User: The target is an endonuclease with this sequence: MPDFVLIKKDGSKMYLELKGRFTASDRVKMKRIKKCYPTLDIRMVFQMGTNRITKVSKTTYMQWCAKEGILAYDCKGKPAHIPTEWLEELR

The starting minibinder is: QDITDGFSKKDKEMFRMSESIALEIAERSGAPIVLRNPKLAPYLKRRLAEKGVKKYMTLEEFLASQ

Here is the predicted structure of the unmutated complex.
């Protein structure tokens, strides 16, 4: 369930999902959303996008999203924000 | 006392992230912000109002405006 809904200049919606931890359950949900709603503009915002998806994996949250075609942004532990390019899409 | 003093560590973290993003959007874009988290949204509305931010609503308010 997205944390924010934002209105883009063209009237369509941008959905933001904010995560500190990105669990297996979260990843299954995101895959399902992308499959069921392929045109939904949902993006991830990670507190620390270099965290690994499991203890034994080398795959980071950011790498996982890239592989799955999900736009994501890594705040790298700084105060949460989104990139300027995303801000410029908003009304 | 902070309005989040009774929150769990996880909820405080989510509130801080949500507030930071909402304030940035309000200041740099002015776009309407829909707050969906029912646990956090009332507190975020209060915090945003304290900071002079006007363009926000809950999910329920957004759906009613469609």
């Amino acid at each position: 369930m997205p944390d924010f809904v934002l209105i883009k200049k063209d009237g369509s919606k941008m959905y933001l999902e904010l995560k500190g931890r990105f669990t297996a359950s979260d990843r299954v949900k995101m895959k399902r959303i992308k499959k069921c709603y392929p045109t939904l503009d949902i993006r991830m915002v990670f507190q620390m996008g270099t965290n690994r998806i499991t203890k034994v994996s080398k795959t980071t949250y950011m790498q996982w999203c890239a592989k799955e075609g999900i736009l994501a942004y890594d705040c790298k532990g700084k105060p949460a924000h989104i990139p300027t390019e995303w801000l410029e899409e908003l009304r | 006392q902070d309005i989040t003093d009774g929150f769990s560590k996880k909820d405080k973290e989510m509130f801080r992230m949500s507030e930071s993003i909402a304030l940035e959007i309000a200041e740099r874009s002015g776009a309407p912000i829909v707050l969906r988290n029912p646990k956090l949204a009332p507190y975020l509305k209060r915090r945003l109002a304290e900071k002079g931010v006007k363009k926000y609503m809950t999910l329920e308010e957004f759906l009613a405006s469609q």

All structures and binding outcomes here are computed predictions, and none is measured in an experiment.

The first trial puts threonine in place of the binder's Ser20. Is the effect on affinity positive, negative, or null?

Model: Null, as predicted. Ser20, in the first helix, hydrogen-bonds to the backbone of target Ala80. Threonine still rests against that residue but loses the bond, at no apparent cost. The starting design remains the template, the best design so far, on which each swap is made.

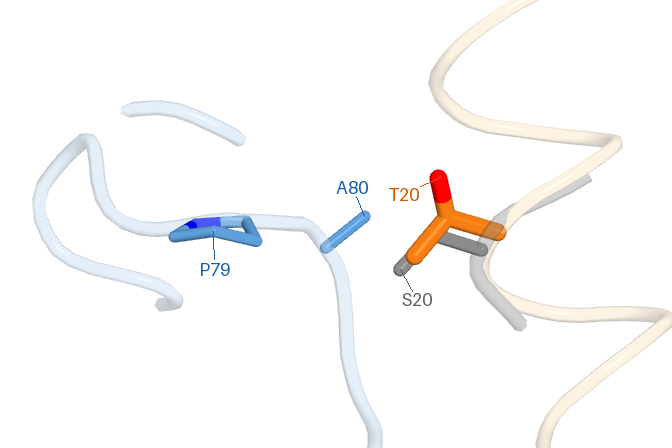
Threonine (orange) in place of Ser20 (gray), with target Pro79 and Ala80 (blue). Here and below, any dashes link polar atoms that lie close in one sampled model; the text goes by what most predictions agree on, which may be fewer bonds.

User: Predict the direction in which serine in place of Ala31, with leucine in place of Asn37, shifts affinity.

Model: Neither direction; predicted affinity is about unchanged. Both sit in binder loops. Serine gives up most of alanine's contact with target Leu90, while leucine settles against target Asp3, which asparagine only grazed. The effects may cancel, or both may be small.

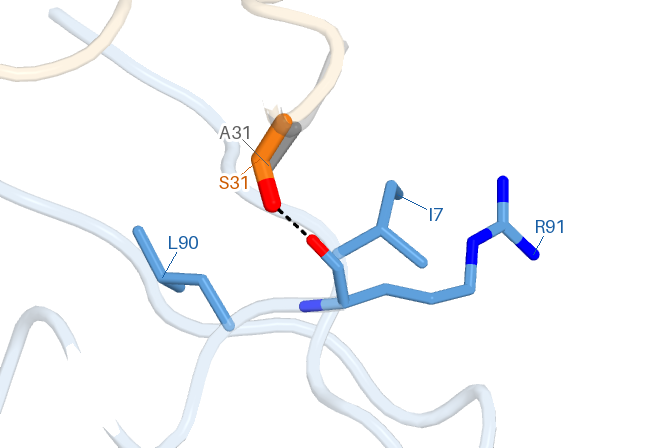
Serine in place of Ala31, with target Ile7, Leu90 and Arg91.

User: Would asparagine in place of Phe62 make a stronger or a weaker candidate?

Model: Neither; it is modelled as equivalent. The ring, on the binder's third helix, lies against target Ile7 and Lys13. Asparagine makes no lasting contact, so that packing seems dispensable in this template.

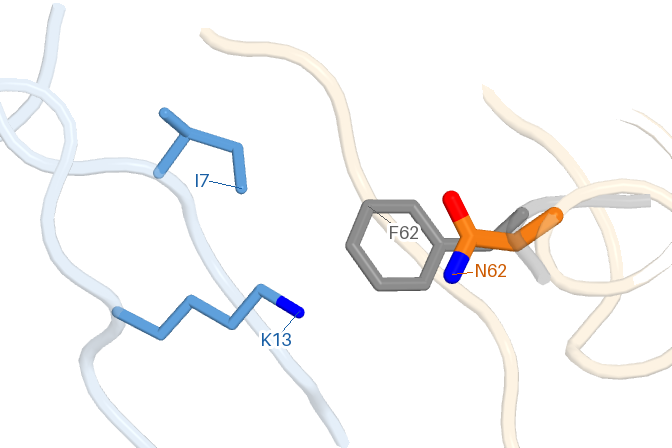
Asparagine in place of Phe62, with target Ile7 and Lys13.

User: Does tyrosine in place of Ile21, with histidine in place of Glu24, do anything to binding at all?

Model: Not really, the pair is predicted to be neutral. On the first helix, tyrosine keeps isoleucine's contacts with target Leu18, Ala80 and His81 and adds Phe4, Val45, Cys75 and Ile82. Histidine, like glutamate, touches target His81 and hydrogen-bonds to the Ile82 backbone. Binder Glu13, Met14 and Met17 lose contacts, perhaps offsetting the ring's wider reach.

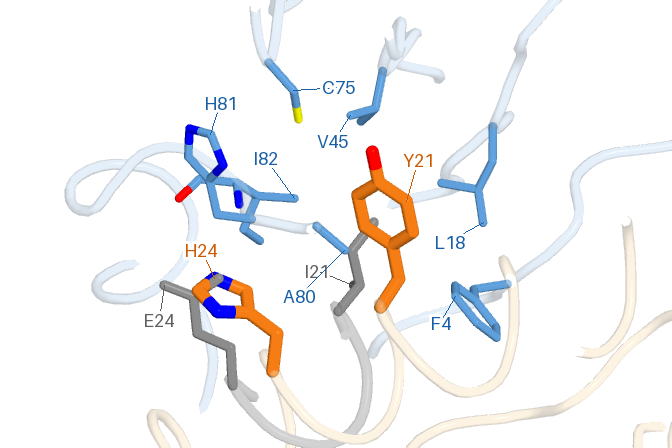
Tyrosine in place of Ile21 and histidine in place of Glu24, with target residues including Phe4, Leu18, His81 and Ile82.

User: Will leucine in place of Ser20 let the binder engage the target more strongly?

Model: No, about as strongly, by prediction. Leucine trades serine's hydrogen bond for nonpolar contact across target Pro79 and Ala80. As with threonine, the bond looks optional.

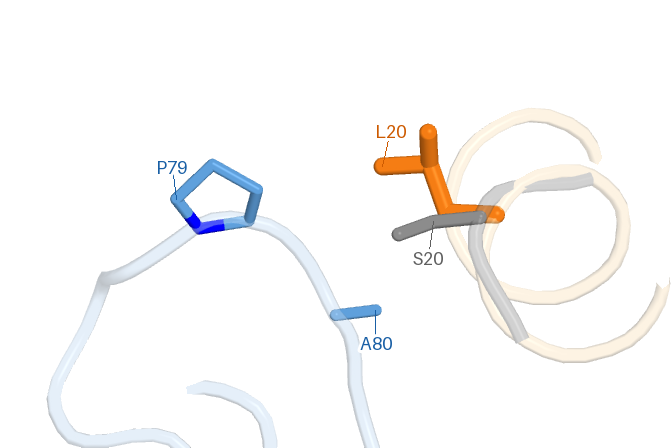
Leucine in place of Ser20, with target Pro79 and Ala80.

User: Is alanine in place of Tyr56 likely to strengthen binding?

Model: Yes, and the predicted gain is large. Neither residue, on the binder's second strand, keeps contact with the target. Binder Ile25 newly reaches target Leu87, but the contacts hardly explain so large a gain. Removing the ring may let the binder's own fold settle differently. Ala56 joins the template.

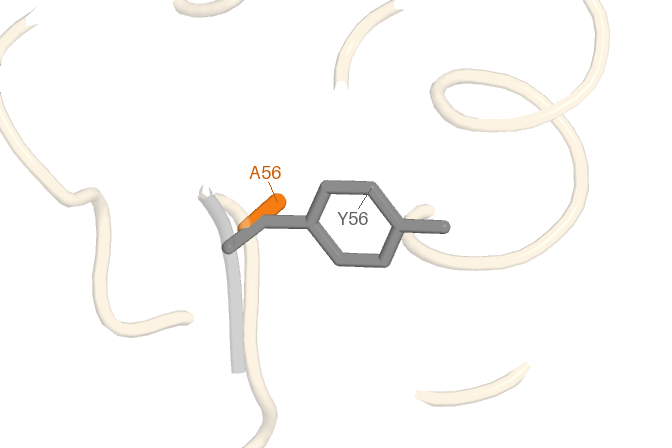
Alanine in place of Tyr56, with no target residue near enough to draw.

User: Is the effect of glutamine in place of Phe62 positive, negative, or null?

Model: Negative, with a large predicted loss. The ring's contact with target Lys13 disappears, binder Val34 loses its packing against target Val5, and binder Ile25 shifts from target Leu87 to Leu90. Since the similarly polar asparagine was tolerated before Ala56 came in, the cost may depend on the template.

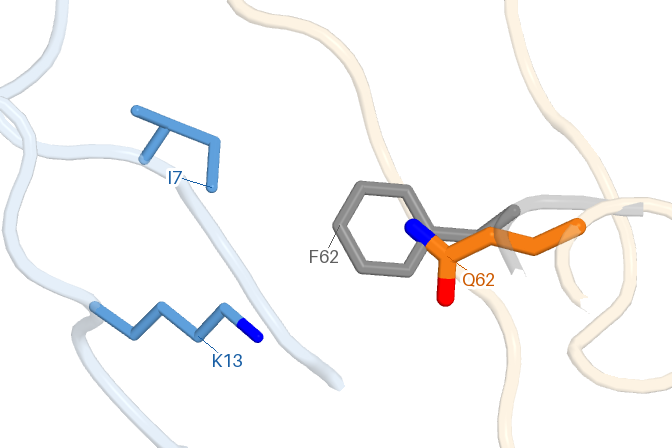
Glutamine in place of Phe62, with target Ile7 and Lys13.

User: Which way does leucine in place of Val34 shift affinity?

Model: Downward; computed affinity drops sharply. Both residues, on the binder's first strand, pair backbone to backbone with target Val5 and lean against it. Binder Phe62 loses touch with target Lys13, but the contacts leave the size of the drop unexplained.

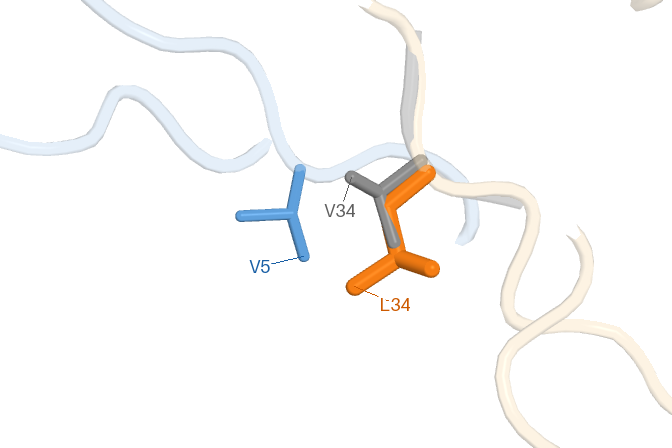
Leucine in place of Val34, with target Val5.

User: Would serine in place of Glu24 make a stronger or a weaker candidate?

Model: Weaker, the prediction suggests. Glutamate lies along target His81 and Leu87 and hydrogen-bonds to the Ile82 backbone. Serine only brushes His81 and is probably too short to span the gap. New hydrogen bonds from binder Ile21 and Arg28 apparently do not compensate.

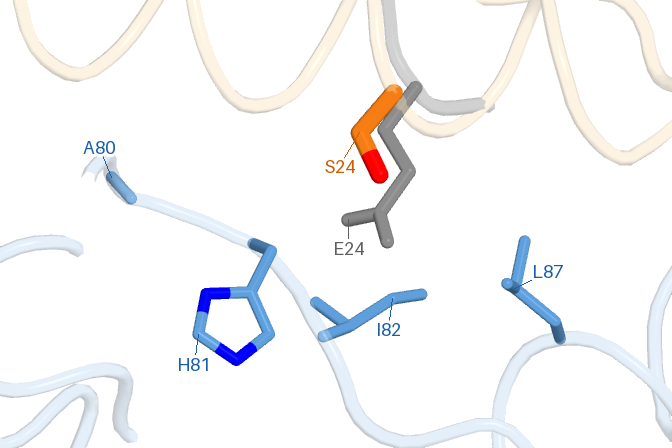
Serine in place of Glu24, with target Ala80, His81, Ile82 and Leu87.

User: Does valine in place of Met17, with histidine in place of Ala31, do anything to binding?

Model: Yes, it greatly weakens predicted binding. In the template, Met17 on the first helix spreads over target Leu18, Lys19, Gln47 and Ala80, and Ala31 meets target Leu90. The variant cannot be placed reliably on the target, so its contacts are unknown. Branched valine may suit the helix poorly, or histidine may crowd the loop, but neither swap can be blamed alone.

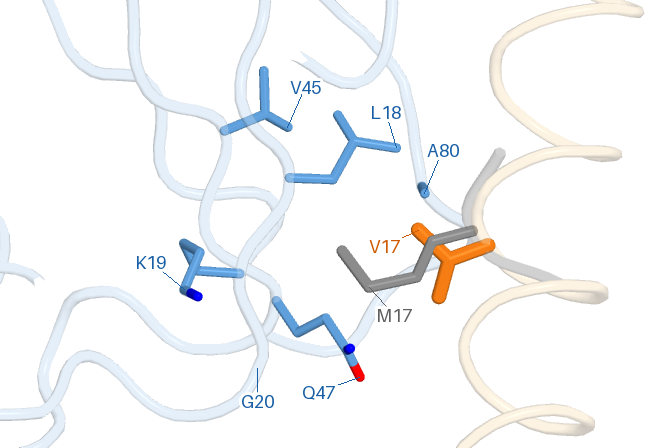
Valine in place of Met17, with target residues including Leu18, Lys19, Gln47 and Ala80.

User: Will leucine in place of Pro32, with tyrosine in place of Phe62, let the binder engage more strongly?

Model: Yes, more strongly, as modelled. Proline, on the first strand, only skims target Val5 and Leu6, whereas leucine rests against target Ile7 and forms a backbone hydrogen bond with it. Proline has no backbone NH, so replacing it plausibly extends the strand pairing. Tyrosine contacts Ile7 where phenylalanine met target Lys13, and binder Ile25 and Ser29 reach target Leu90. The credit cannot be divided, and both swaps join the template.

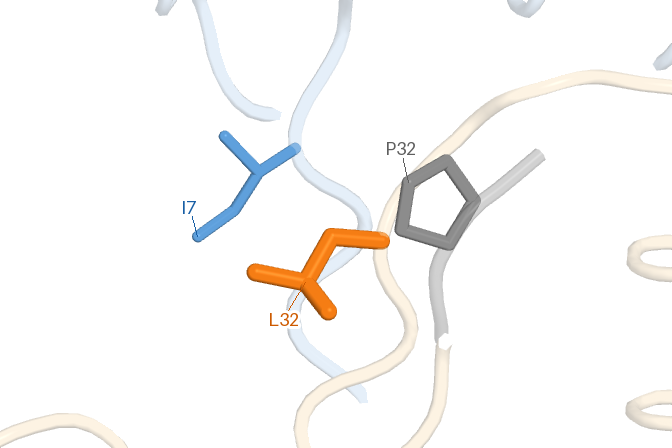
Leucine in place of Pro32, with target Ile7.

User: On this template, is leucine in place of Val34 likely to strengthen binding?

Model: No, it is predicted to be neutral. Either residue pairs with the target's Val5 backbone and touches Val5 and Ile7. The same swap was very costly earlier, so the longer strand pairing may make this position more forgiving.

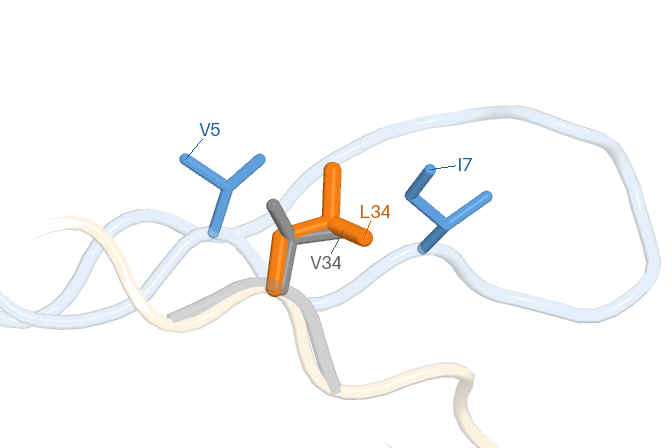
Leucine in place of Val34, with target Val5 and Ile7.

User: Is the effect of isoleucine in place of Arg36 positive, negative, or null?

Model: Null, by computation. Arginine, in the loop after the first strand, touches target Met1, Pro2 and Val5 and hydrogen-bonds to the Pro2 backbone. Isoleucine loses that bond but adds contact with target Asp3 and Phe4, perhaps an even trade. Both keep a backbone bond to Asp3.

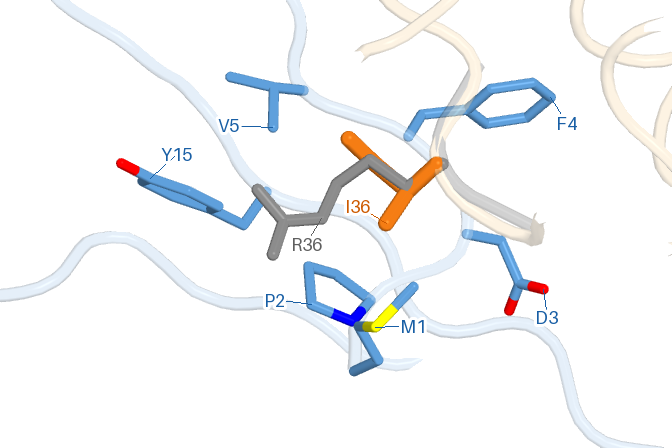
Isoleucine in place of Arg36, with target Met1 through Val5 and Tyr15.

User: Predict the direction in which asparagine in place of Met17 shifts affinity.

Model: Neither direction; affinity is expected to hold. The shorter, polar side chain keeps target Ala80 but loses Leu18 and Gln47, and binder Glu13 loses its hydrogen bond to Gln47. Methionine's broad contact seems to contribute little in this template.

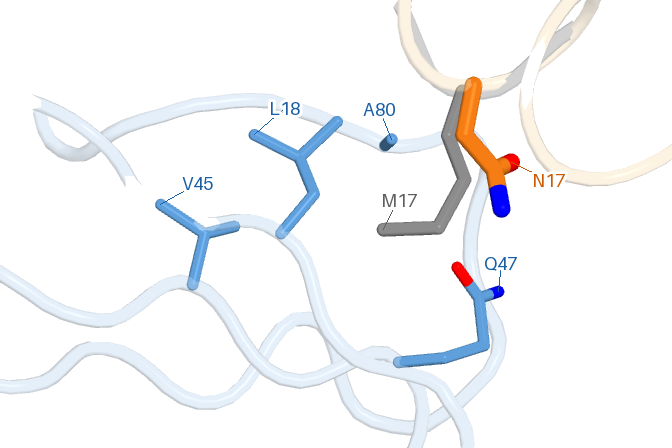
Asparagine in place of Met17, with target Leu18, Val45, Gln47 and Ala80.

User: Would lysine in place of Arg28, with tyrosine in place of Leu32, make a stronger or a weaker candidate?

Model: Neither; it is predicted to be equivalent. Lysine, long and positive like arginine, preserves the first helix's contact with target Leu87 and its backbone bond to Arg91. Tyrosine loses leucine's packing against target Ile7 but retains the backbone bond, suggesting that the backbone matters more here than the side chain.

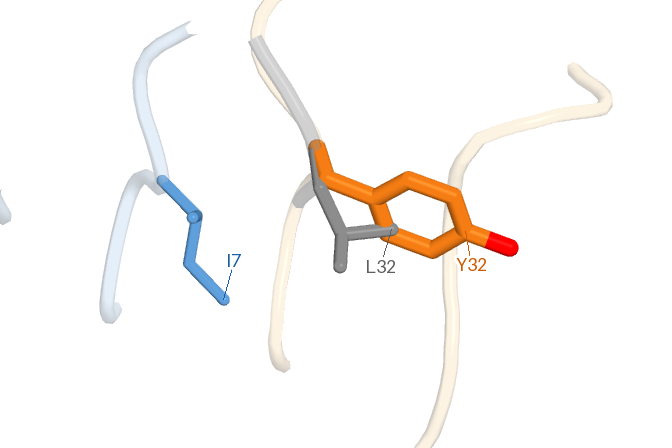
Tyrosine in place of Leu32, with target Ile7.

User: Does arginine in place of Val34 do anything to binding at all?

Model: Yes, it weakens modelled binding severely. Arginine still pairs with target Val5, but loses valine's contact with Ile7 and brings a positive charge close to target Lys13. Binder Leu32 also loses its backbone bond to Ile7. Charge repulsion may be loosening the paired strands.

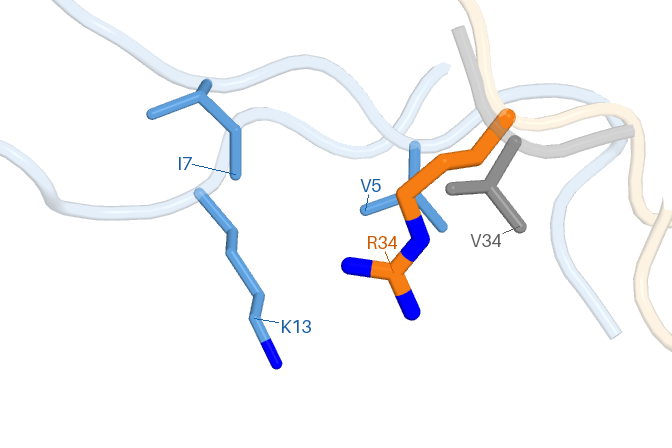
Arginine in place of Val34, with target Val5, Ile7 and Lys13.

User: Will alanine in place of Arg36 let the binder engage the target more strongly?

Model: Yes, more strongly, by prediction. Alanine gives up target Pro2 and Val5 but keeps the Met1 contact and the backbone bond with Asp3. Binder Asn37 now hydrogen-bonds to Asp3, and binder Leu59 reaches Met1. As bulkier isoleucine was neutral, small size may be what lets these neighbours approach. Ala36 joins the template.

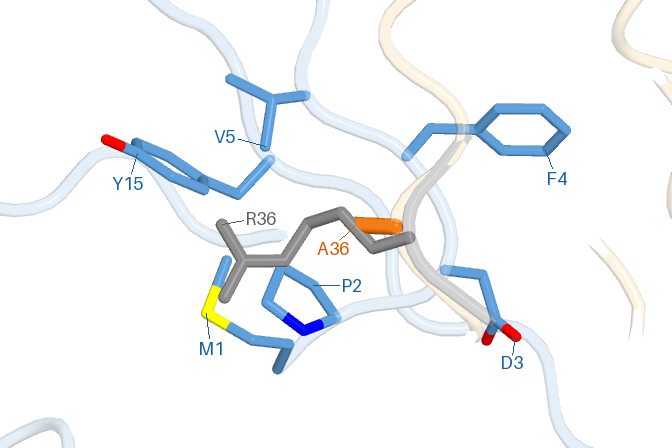
Alanine in place of Arg36, with target Met1 through Val5 and Tyr15.

User: Which design is best overall, and what does this target want from a binder?

Model: The best carries Leu32, Ala36, Ala56 and Tyr62, and is predicted to bind far better than the start, with a confidently modelled interface. Its sequence is: QDITDGFSKKDKEMFRMSESIALEIAERSGALIVLANPKLAPYLKRRLAEKGVKKAMTLEEYLASQ

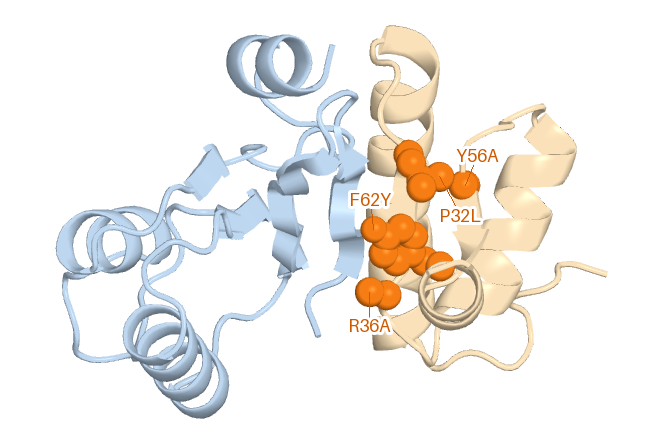
The final complex, with the target pale blue, the binder pale orange and side chains that differ from the start as orange spheres.

The predictions favor a binder strand and adjoining loop whose backbone at positions 32, 34 and 36 pairs with target Ile7, Val5 and Asp3. That suggests a residue with a free backbone NH at 32, compact nonpolar valine at 34 and small alanine at 36. Between them, binder Ile33 and Leu35 cover target Phe4.

On the first helix, nonpolar Ile21 and Ile25 cover a target patch that includes Phe4, Leu6, Leu18 and Ile82, though no trial tests them alone. Position 24 seems to need enough length to hydrogen-bond to the target's Ile82 backbone, as glutamate and histidine do. Position 20 is tolerant, and 17 accepts asparagine. Alanine is strongly favored over tyrosine at 56, away from the interface, and an aromatic ring is the safer choice at 62.

The predictions argue against a positive charge at 34 near target Lys13, serine at 24, glutamine at 62, and valine at 17 combined with histidine at 31. Leucine at 34 is a risk, neutral in one template and very costly in another.